# Tuning a nanobody against an insect glycolipid transfer protein domain

The target is a glycolipid transfer protein domain-containing protein from Neoptera.

Target sequence: MGSIFSFVASDLKDKIGILEELQKADSTGNFSTFKKMVNYERDNGLLNKQGYVSGSRTLLRLHRGLDFIRLFLKQIEELKAEEKTVKACQDAYNCTLAKYHGWLIRKSAVLAMHALPTREALLIKVCGSHEEIERGVQVLPKMLEVTAEAYKRTDDLYTTCDLHGLP

Starting nanobody, numbered sequentially along the chain: QVQLVESGGGLVQAGGSLRLSCAASGFTYNLYVLAWYRQAPGKEREWVAAIYRIGGSTRYADSVKGRFTISRDNAKNTVYLQMNSLKPEDTAVYYCNVTAAFFLDEDYDYWGQGTQVTVSA

The predicted pose of the binder on its target:
Amino acid sequence: MGSIFSFVASDLKDKIGILEELQKADSTGNFSTFKKMVNYERDNGLLNKQGYVSGSRTLLRLHRGLDFIRLFLKQIEELKAEEKTVKACQDAYNCTLAKYHGWLIRKSAVLAMHALPTREALLIKVCGSHEEIERGVQVLPKMLEVTAEAYKRTDDLYTTCDLHGLP
Amino acid sequence: QVQLVESGGGLVQAGGSLRLSCAASGFTYNLYVLAWYRQAPGKEREWVAAIYRIGGSTRYADSVKGRFTISRDNAKNTVYLQMNSLKPEDTAVYYCNVTAAFFLDEDYDYWGQGTQVTVSA
Repeated sequence: MGSIFSFVASDLKDKIGILEELQKADSTGNFSTFKKMVNYERDNGLLNKQGYVSGSRTLLRLHRGLDFIRLFLKQIEELKAEEKTVKACQDAYNCTLAKYHGWLIRKSAVLAMHALPTREALLIKVCGSHEEIERGVQVLPKMLEVTAEAYKRTDDLYTTCDLHGLP
Repeated sequence: QVQLVESGGGLVQAGGSLRLSCAASGFTYNLYVLAWYRQAPGKEREWVAAIYRIGGSTRYADSVKGRFTISRDNAKNTVYLQMNSLKPEDTAVYYCNVTAAFFLDEDYDYWGQGTQVTVSA
């Protein structure tokens, strides 16, 4: 599936892998929490070091991605099973990630979203089977609550450190 | 490493045609757009045409609509600009461009070296 769903999943996997590699290589505990990682990288000149993939820059992109995902899922909650998810995705994108893209990439992203299926078909892919959809929908409000808390804590960290503008 | 190599420029009389090519390689971004820009002496670089990877949609600047056609050969990773009914005001250096991103990242622009197109009266 060459849709935006597969692009998001691939980007998430790659970025999570970067953070996991940094934590795995860390013998001193500097990467044991996001706050420690951010402080360590800032204090040691690692935020912009050539040849080094900063965990702080990676986490910022995951943080922005979480904003998009949460808004998309909120809109999915309100769709009927047979309704297409394209508009919900486009709306979520325009409210969150579009500002980091120029007009050509925004158009390319919108074109990629046209391949998105109905709510039911999307949830089958996410939940694994048609039978798991009801369970998935039932846990979604709690997942949104938990991720809102995670989002706020990460957002507060980057605000306190004045790092929302990391390239 | 992303590389863009243009070819096909030259001198042509007004009303003539040229076909520009751009060989593109070395990128694996999930979102990208192939485009042509041009820059005339003393002027700012301006967008000419774009072709989207997904769906193959094309877009053109008003000044070239109906005269220029952008196309892509996916097998060769090559983008083309067919320029017909050329006018002296089309004289410029033409640049191949890729604008690319991973969905969660900001855009990157990649540029070729440019190829000169000169249209004589």

Every structure and change in binding described here was computed rather than measured.

## 1. Tyr32Arg and Tyr52Val

Owing to Tyr32Arg and Tyr52Val, the predicted complex weakened. Binder position 32, in CDR1, only grazed the target with either side chain. In CDR2, Tyr52 had rested against the target's Leu104, Lys107, Ser108 and Leu111, whereas valine reached only Ser108 and Leu111. Losing the ring's broad surface was the likelier cost. The starting design remained the current lead.

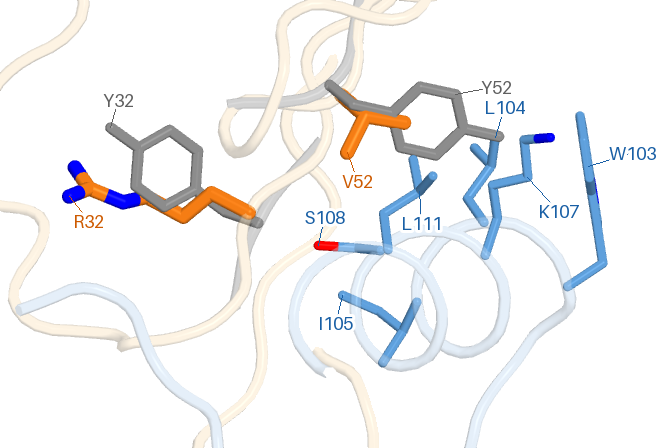
Tyr52Val and Tyr32Arg near target Leu104, Ile105, Lys107, Ser108 and Leu111, with old side chains gray, new ones orange and target residues blue. These views use one predicted model apiece and draw its polar contacts as dashes; a bond that most other predictions lack is treated as absent in the text.

## 2. Val33Ile, Arg59Lys, Phe103Ile and Leu104Ala

Once Val33Ile, Arg59Lys, Phe103Ile and Leu104Ala were introduced, the nanobody became a far weaker predicted binder, with no reliable placement on the target. In CDR3, Phe103 had nestled among the target's Ile4, Val8, Phe68, Tyr93, Leu97 and Met113, while binder Leu104 lay against target Asp11, Leu12 and Lys15. Trimming both may have left this largely greasy surface poorly filled.

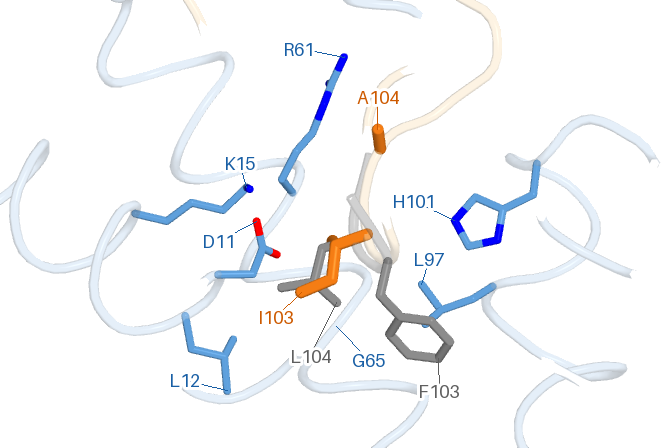
Phe103Ile and Leu104Ala near target Asp11, Leu12, Lys15 and Leu97.

## 3. Ile54Leu and Phe102Thr

With Ile54Leu and Phe102Thr made, the binder was expected to grip more loosely than the current lead. Ile54 in CDR2 had touched the target's Phe7, Leu111 and Ala112, but the differently branched leucine kept only Ala112. Thr102 in CDR3 replaced a ring's contact with target Asp11 by a hydrogen bond, which apparently did not offset the lost nonpolar surface.

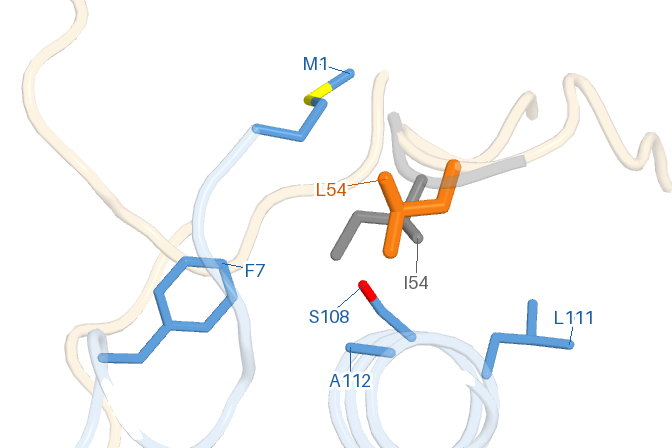
Ile54Leu near target Phe7, Leu111 and Ala112.

## 4. Arg53His, Thr99Val, Ala100Leu and Leu104Lys

Owing to Arg53His, Thr99Val, Ala100Leu and Leu104Lys, the modelled complex weakened sharply, and its arrangement became uncertain. Binder Arg53 and Ala100 had hardly met the target, and Thr99 had leaned on target Ile105. The clearest suspect was Lys104, which put a positive charge where leucine had touched the target's nonpolar Leu12 and positive Lys15.

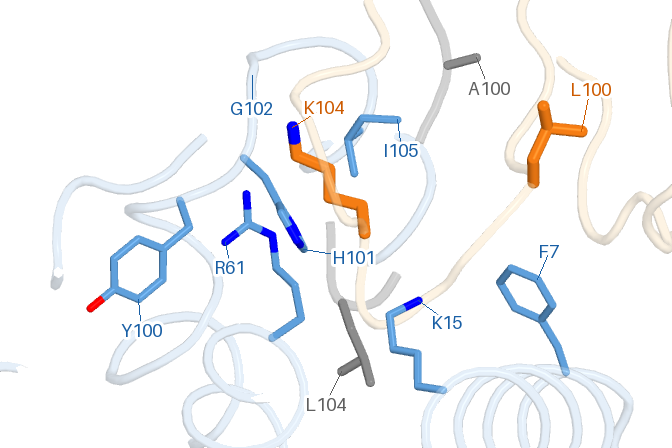
Leu104Lys and Ala100Leu near target Lys15, Arg61 and Ile105.

## 5. Tyr32Leu, Arg59Tyr, Phe103Asn and Leu104Gln

After Tyr32Leu, Arg59Tyr, Phe103Asn and Leu104Gln were introduced, the nanobody was predicted to be a much weaker binder, and no dependable pose emerged. Both hydrophobic side chains at binder positions 103 and 104 had become amides. Burying an amide costs it hydrogen bonds to water, which neighbours such as target Val8, Leu12 and Leu97 would be ill equipped to replace.

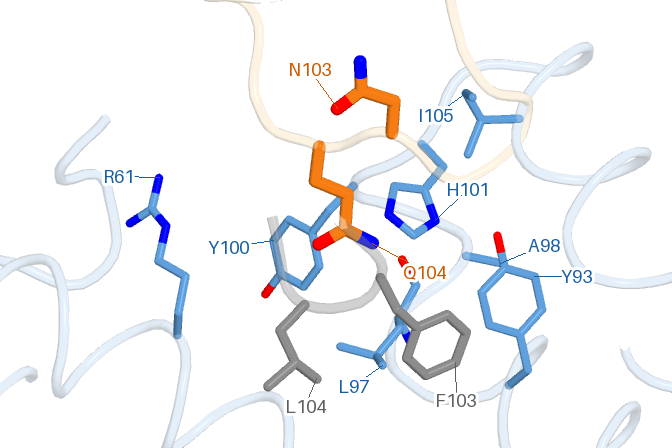
Phe103Asn and Leu104Gln, laid onto the earlier design's pose, near target Arg61, Tyr93, Leu97 and His101.

## 6. Tyr32Asn, Ala50Trp and Phe103Ser

Once Tyr32Asn, Ala50Trp and Phe103Ser were made, the computed grip was far looser than the current lead's, and the binder could not be placed with confidence. Small, polar serine probably left Phe103's hydrophobic pocket vacant. Tryptophan also added considerable bulk where binder Ala50 had just brushed target Leu104, so crowding was another possibility.

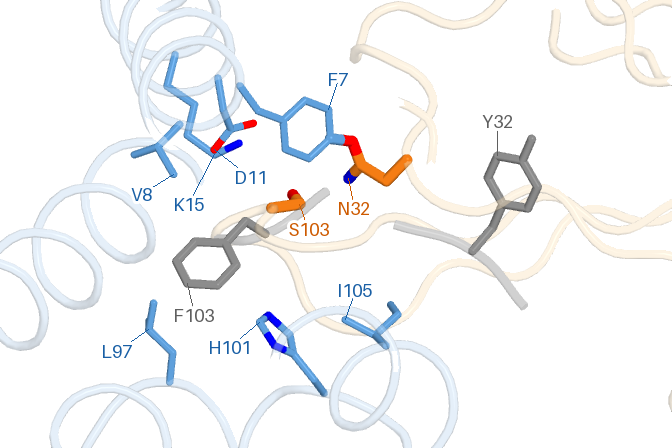
Phe103Ser and Tyr32Asn near target Phe7, Val8, Leu97 and Ile105.

## 7. Asp105Leu and Glu106Arg

Owing to Asp105Leu and Glu106Arg, the predicted complex weakened greatly and had no trustworthy geometry. These CDR3 acids had formed salt bridges, Asp105 with the target's Lys15 and Glu106 with its Arg61 and Arg64. The mutations removed both negative charges and added a positive one, a likely mismatch for such a basic patch.

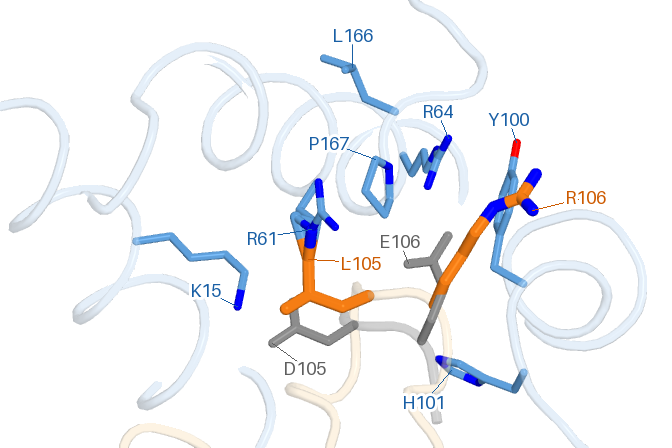
Asp105Leu and Glu106Arg near target Lys15, Arg61 and Arg64.

## 8. Ala100Ile, Phe102Tyr and Asp105Tyr

When Ala100Ile, Phe102Tyr and Asp105Tyr were introduced, the nanobody became a far weaker binder in the prediction, without a convincing pose. Tyrosine at binder position 105 could not reproduce aspartate's salt bridge to target Lys15. That may have mattered most, although isoleucine also added bulk where Ala100 had skimmed target Ile105.

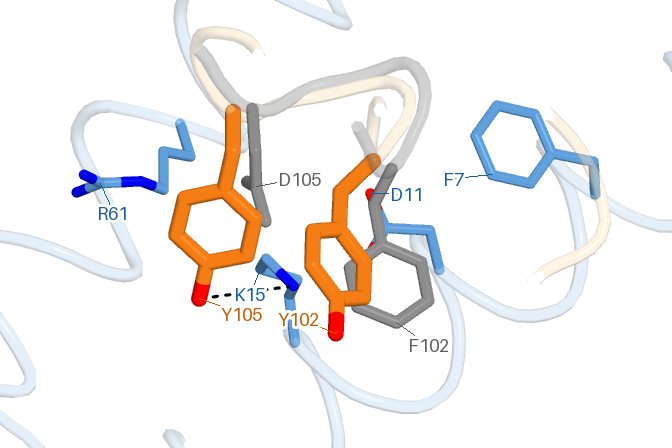
Asp105Tyr and Phe102Tyr near target Phe7, Asp11, Lys15 and Arg61.

## 9. Leu31Asn, Ile54Met and Asp105His

With Leu31Asn, Ile54Met and Asp105His in place, the binder was expected to hold on far more loosely than the current lead, in no well-defined position. Leu31 in CDR1 had covered the target's Phe7, Ile105 and Ala109, a nonpolar patch unlikely to suit asparagine. Histidine also removed the negative charge facing target Lys15. The starting design was still the current lead.

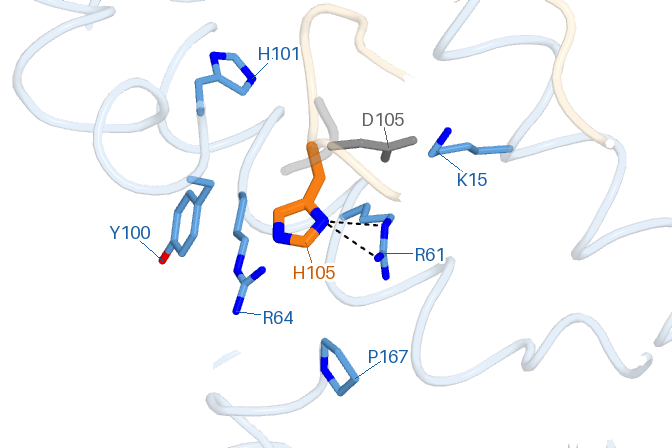
Asp105His near target Lys15, Arg61 and His101.

## 10. Tyr52Phe and Phe102Asp

Owing to Tyr52Phe and Phe102Asp, the predicted complex strengthened. Phe52 kept tyrosine's contacts with target Leu104, Lys107, Ser108 and Leu111, suggesting that the hydroxyl was dispensable. Binder Asp102 sat against target Asp11, a pairing that should repel. The contacts did not explain the gain, but both mutations were carried forward into the new current lead.

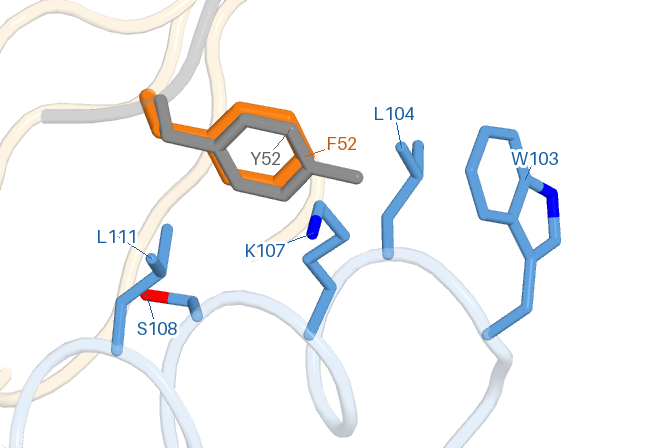
Tyr52Phe near target Leu104, Lys107, Ser108 and Leu111.

## 11. Ile54Asp, Asp102Glu and Phe103Asn

Once Ile54Asp, Asp102Glu and Phe103Asn were introduced, the nanobody became a much weaker predicted binder. Its pose shifted, and Asn103 merely skirted target Phe7, Asp11 and Ile105 instead of filling the pocket. Binder Asp54 exchanged nonpolar contacts for a hydrogen bond to target Ser3, Glu102 scarcely reached the target, and Leu31 slipped off target Ile105 and Ala109. Losing the hydrophobic anchor at 103 plausibly allowed the movement.

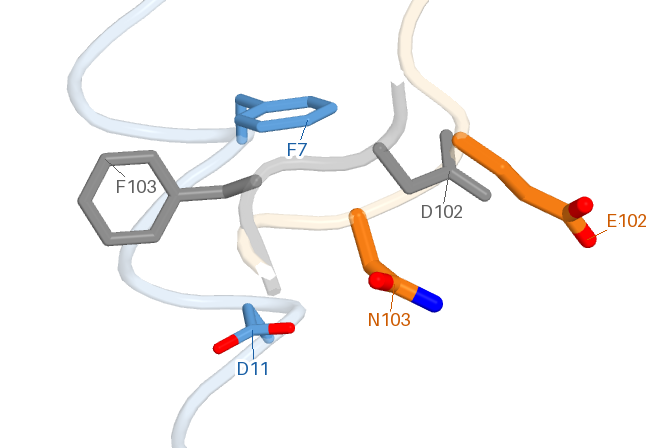
Phe103Asn and Asp102Glu near target Phe7 and Asp11, with the old binder laid onto the new pose.

## 12. Leu31Trp, Arg53Thr, Asp102Ser and Glu106Asp

After Leu31Trp, Arg53Thr, Asp102Ser and Glu106Asp were made, the modelled grip was looser than the current lead's. Yet Trp31 kept leucine's partners and added a hydrogen bond to target Ser108, Ser102 hydrogen-bonded to target Asp11, and Asp106 preserved the salt bridges. Thr53 gave up only a faint touch on target Phe7. These contacts left the decline unexplained, a reminder that extra hydrogen bonds need not help.

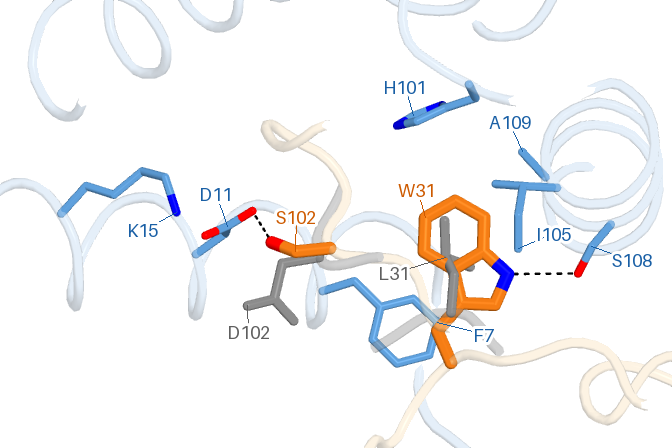
Leu31Trp and Asp102Ser near target Phe7, Asp11, His101 and Ser108.

## 13. Ile54Val, Ala101Ser, Phe103Leu and Leu104Phe

Owing to Ile54Val, Ala101Ser, Phe103Leu and Leu104Phe, the computed complex strengthened. Leu103 no longer reached target Phe68, Tyr93 or Met113, but lay against Ile4, Phe7, Val8 and Leu97. Its neighbour Phe104 kept the old contacts and extended to target Arg61, Leu62, Gly65 and Leu97. Binder Ser101 hydrogen-bonded to target His101, and Val54 settled on target Leu111.

Moving the ring one position along may have shared the hydrophobic surface better between the two side chains, though no mutation was tested alone. All four entered the current lead.

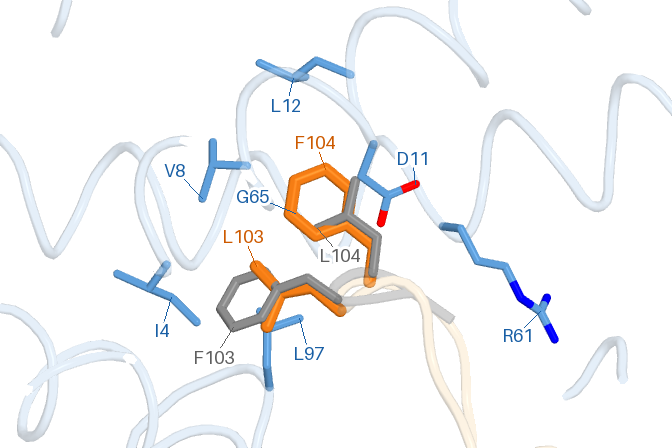
Phe103Leu and Leu104Phe near target Ile4, Val8, Leu12, Arg61, Gly65 and Leu97.

## 14. Arg59Asp, Thr99Ala and Glu106Pro

Once Arg59Asp, Thr99Ala and Glu106Pro were introduced, the nanobody became a tighter predicted binder. Arg59 in CDR2 had faced the like charge of target Lys107, and aspartate turned that encounter into a salt bridge. Binder Ala99 touched target Leu104 as well as Ile105.

Pro106 surrendered glutamate's salt bridges and rested on target Pro167. However, binder Asp105 now paired with target Arg61, and binder Tyr108 hydrogen-bonded to it, perhaps making up the loss. This candidate became the current lead, with all three mutations.

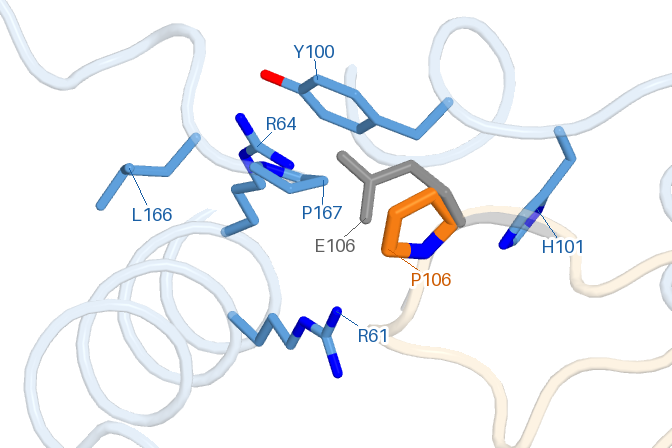
Glu106Pro near target Arg61, Arg64 and Pro167.

## 15. Phe52Trp and Gly55Ser

With Phe52Trp and Gly55Ser made, the binder was expected to grip about as tightly as the current lead. Trp52 retained phenylalanine's contacts, reached target Trp103 and hydrogen-bonded to the backbone of target Leu104. Ser55 touched target Leu111, where glycine had made no lasting contact. The site seemed to accept a larger ring without rewarding it, and neither mutation was kept.

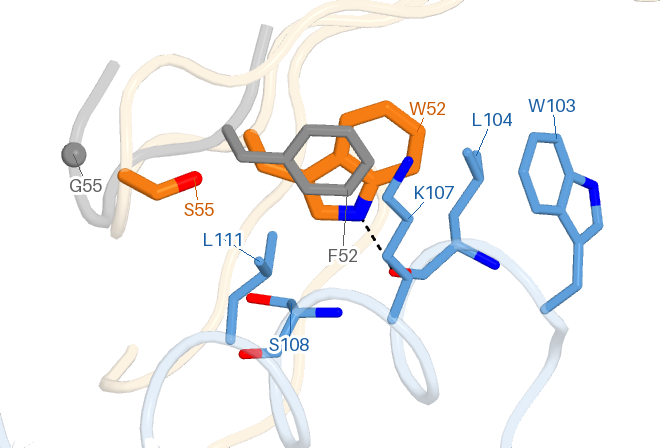
Phe52Trp and Gly55Ser near target Trp103, Leu104 and Leu111.

## 16. Asp59Arg, Ser101Thr, Phe104Ile and Tyr108Arg

Owing to Asp59Arg, Ser101Thr, Phe104Ile and Tyr108Arg, the predicted complex weakened. Arg59 again put a positive charge beside target Lys107, and binder Arg108 lost tyrosine's hydrogen bond to target Arg61. Binder Ile104 stayed hydrophobic but let go of target Asp11, Lys15 and Leu97. Thr101 sat more snugly on target His101 and Ile105, apparently too little to compensate.

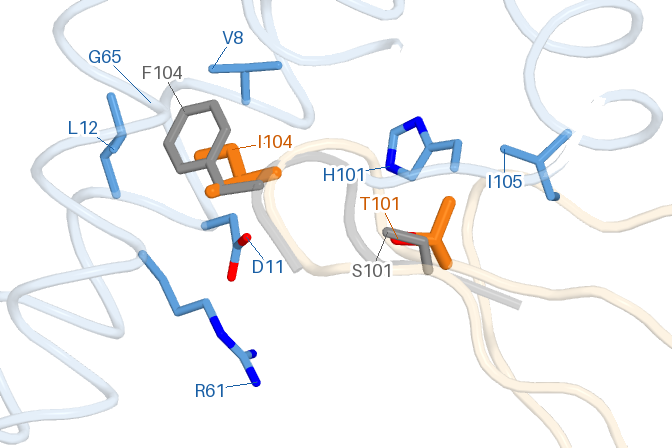
Phe104Ile and Ser101Thr near target Val8, Asp11, Leu12, His101 and Ile105.

## 17. Leu31Asp, Val33Ile, Pro106Met and Asp107Glu

When Leu31Asp, Val33Ile, Pro106Met and Asp107Glu were introduced, the nanobody became a far weaker predicted binder, with its placement unresolved. Aspartate brought a charge to Leu31's nonpolar patch. Binder Asp107 had hydrogen-bonded to the backbone of target Gly102, a fit that longer glutamate might spoil, and replacing proline may have loosened CDR3. None was carried forward.

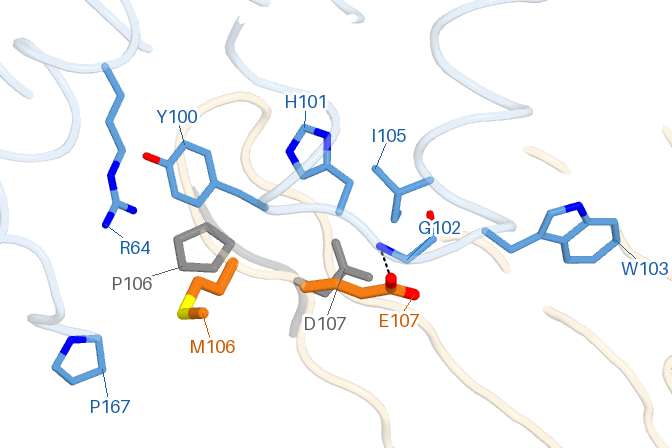
Asp107Glu and Pro106Met near target His101, Gly102, Ile105 and Pro167.

## What the predictions favor

The best design was candidate 14, which combined the mutations of candidates 10, 13 and 14. It had a confidently modelled interface and was predicted to bind far better than the start.

Final sequence: QVQLVESGGGLVQAGGSLRLSCAASGFTYNLYVLAWYRQAPGKEREWVAAIFRVGGSTDYADSVKGRFTISRDNAKNTVYLQMNSLKPEDTAVYYCNVAASDLFDPDYDYWGQGTQVTVSA

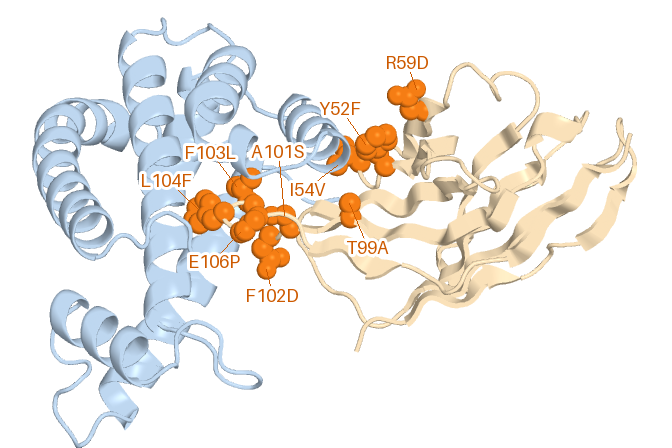
The whole final complex, with the target pale blue, the binder pale orange and side chains that differ from the start as orange spheres.

Mutations always came in groups, so preferences at single positions are inferences. The predictions favor a hydrophobic pair in CDR3: leucine or phenylalanine at 103, against target Ile4, Val8 and Leu97, and ideally phenylalanine at 104, reaching toward target Leu12 and Gly65. They also favor an aromatic ring at binder position 52, leucine at 31 against target Phe7 and Ile105, and valine or isoleucine at 54 near target Leu111 and Ala112.

Around these anchors, the modelled interface prefers Asp105 facing target Lys15 and Arg61, and Asp59 facing target Lys107. Binder Asp107 and Tyr108 supply hydrogen bonds worth retaining, while position 106 can do without an acid when it is proline.

The predictions argue against small or polar residues at 103 and 104, polar ones at 31, replacing Asp105, and positive charges facing the target's lysines and arginines. Hydrophobicity alone may not suffice, since candidates with isoleucine at 103 or 104 also fell behind.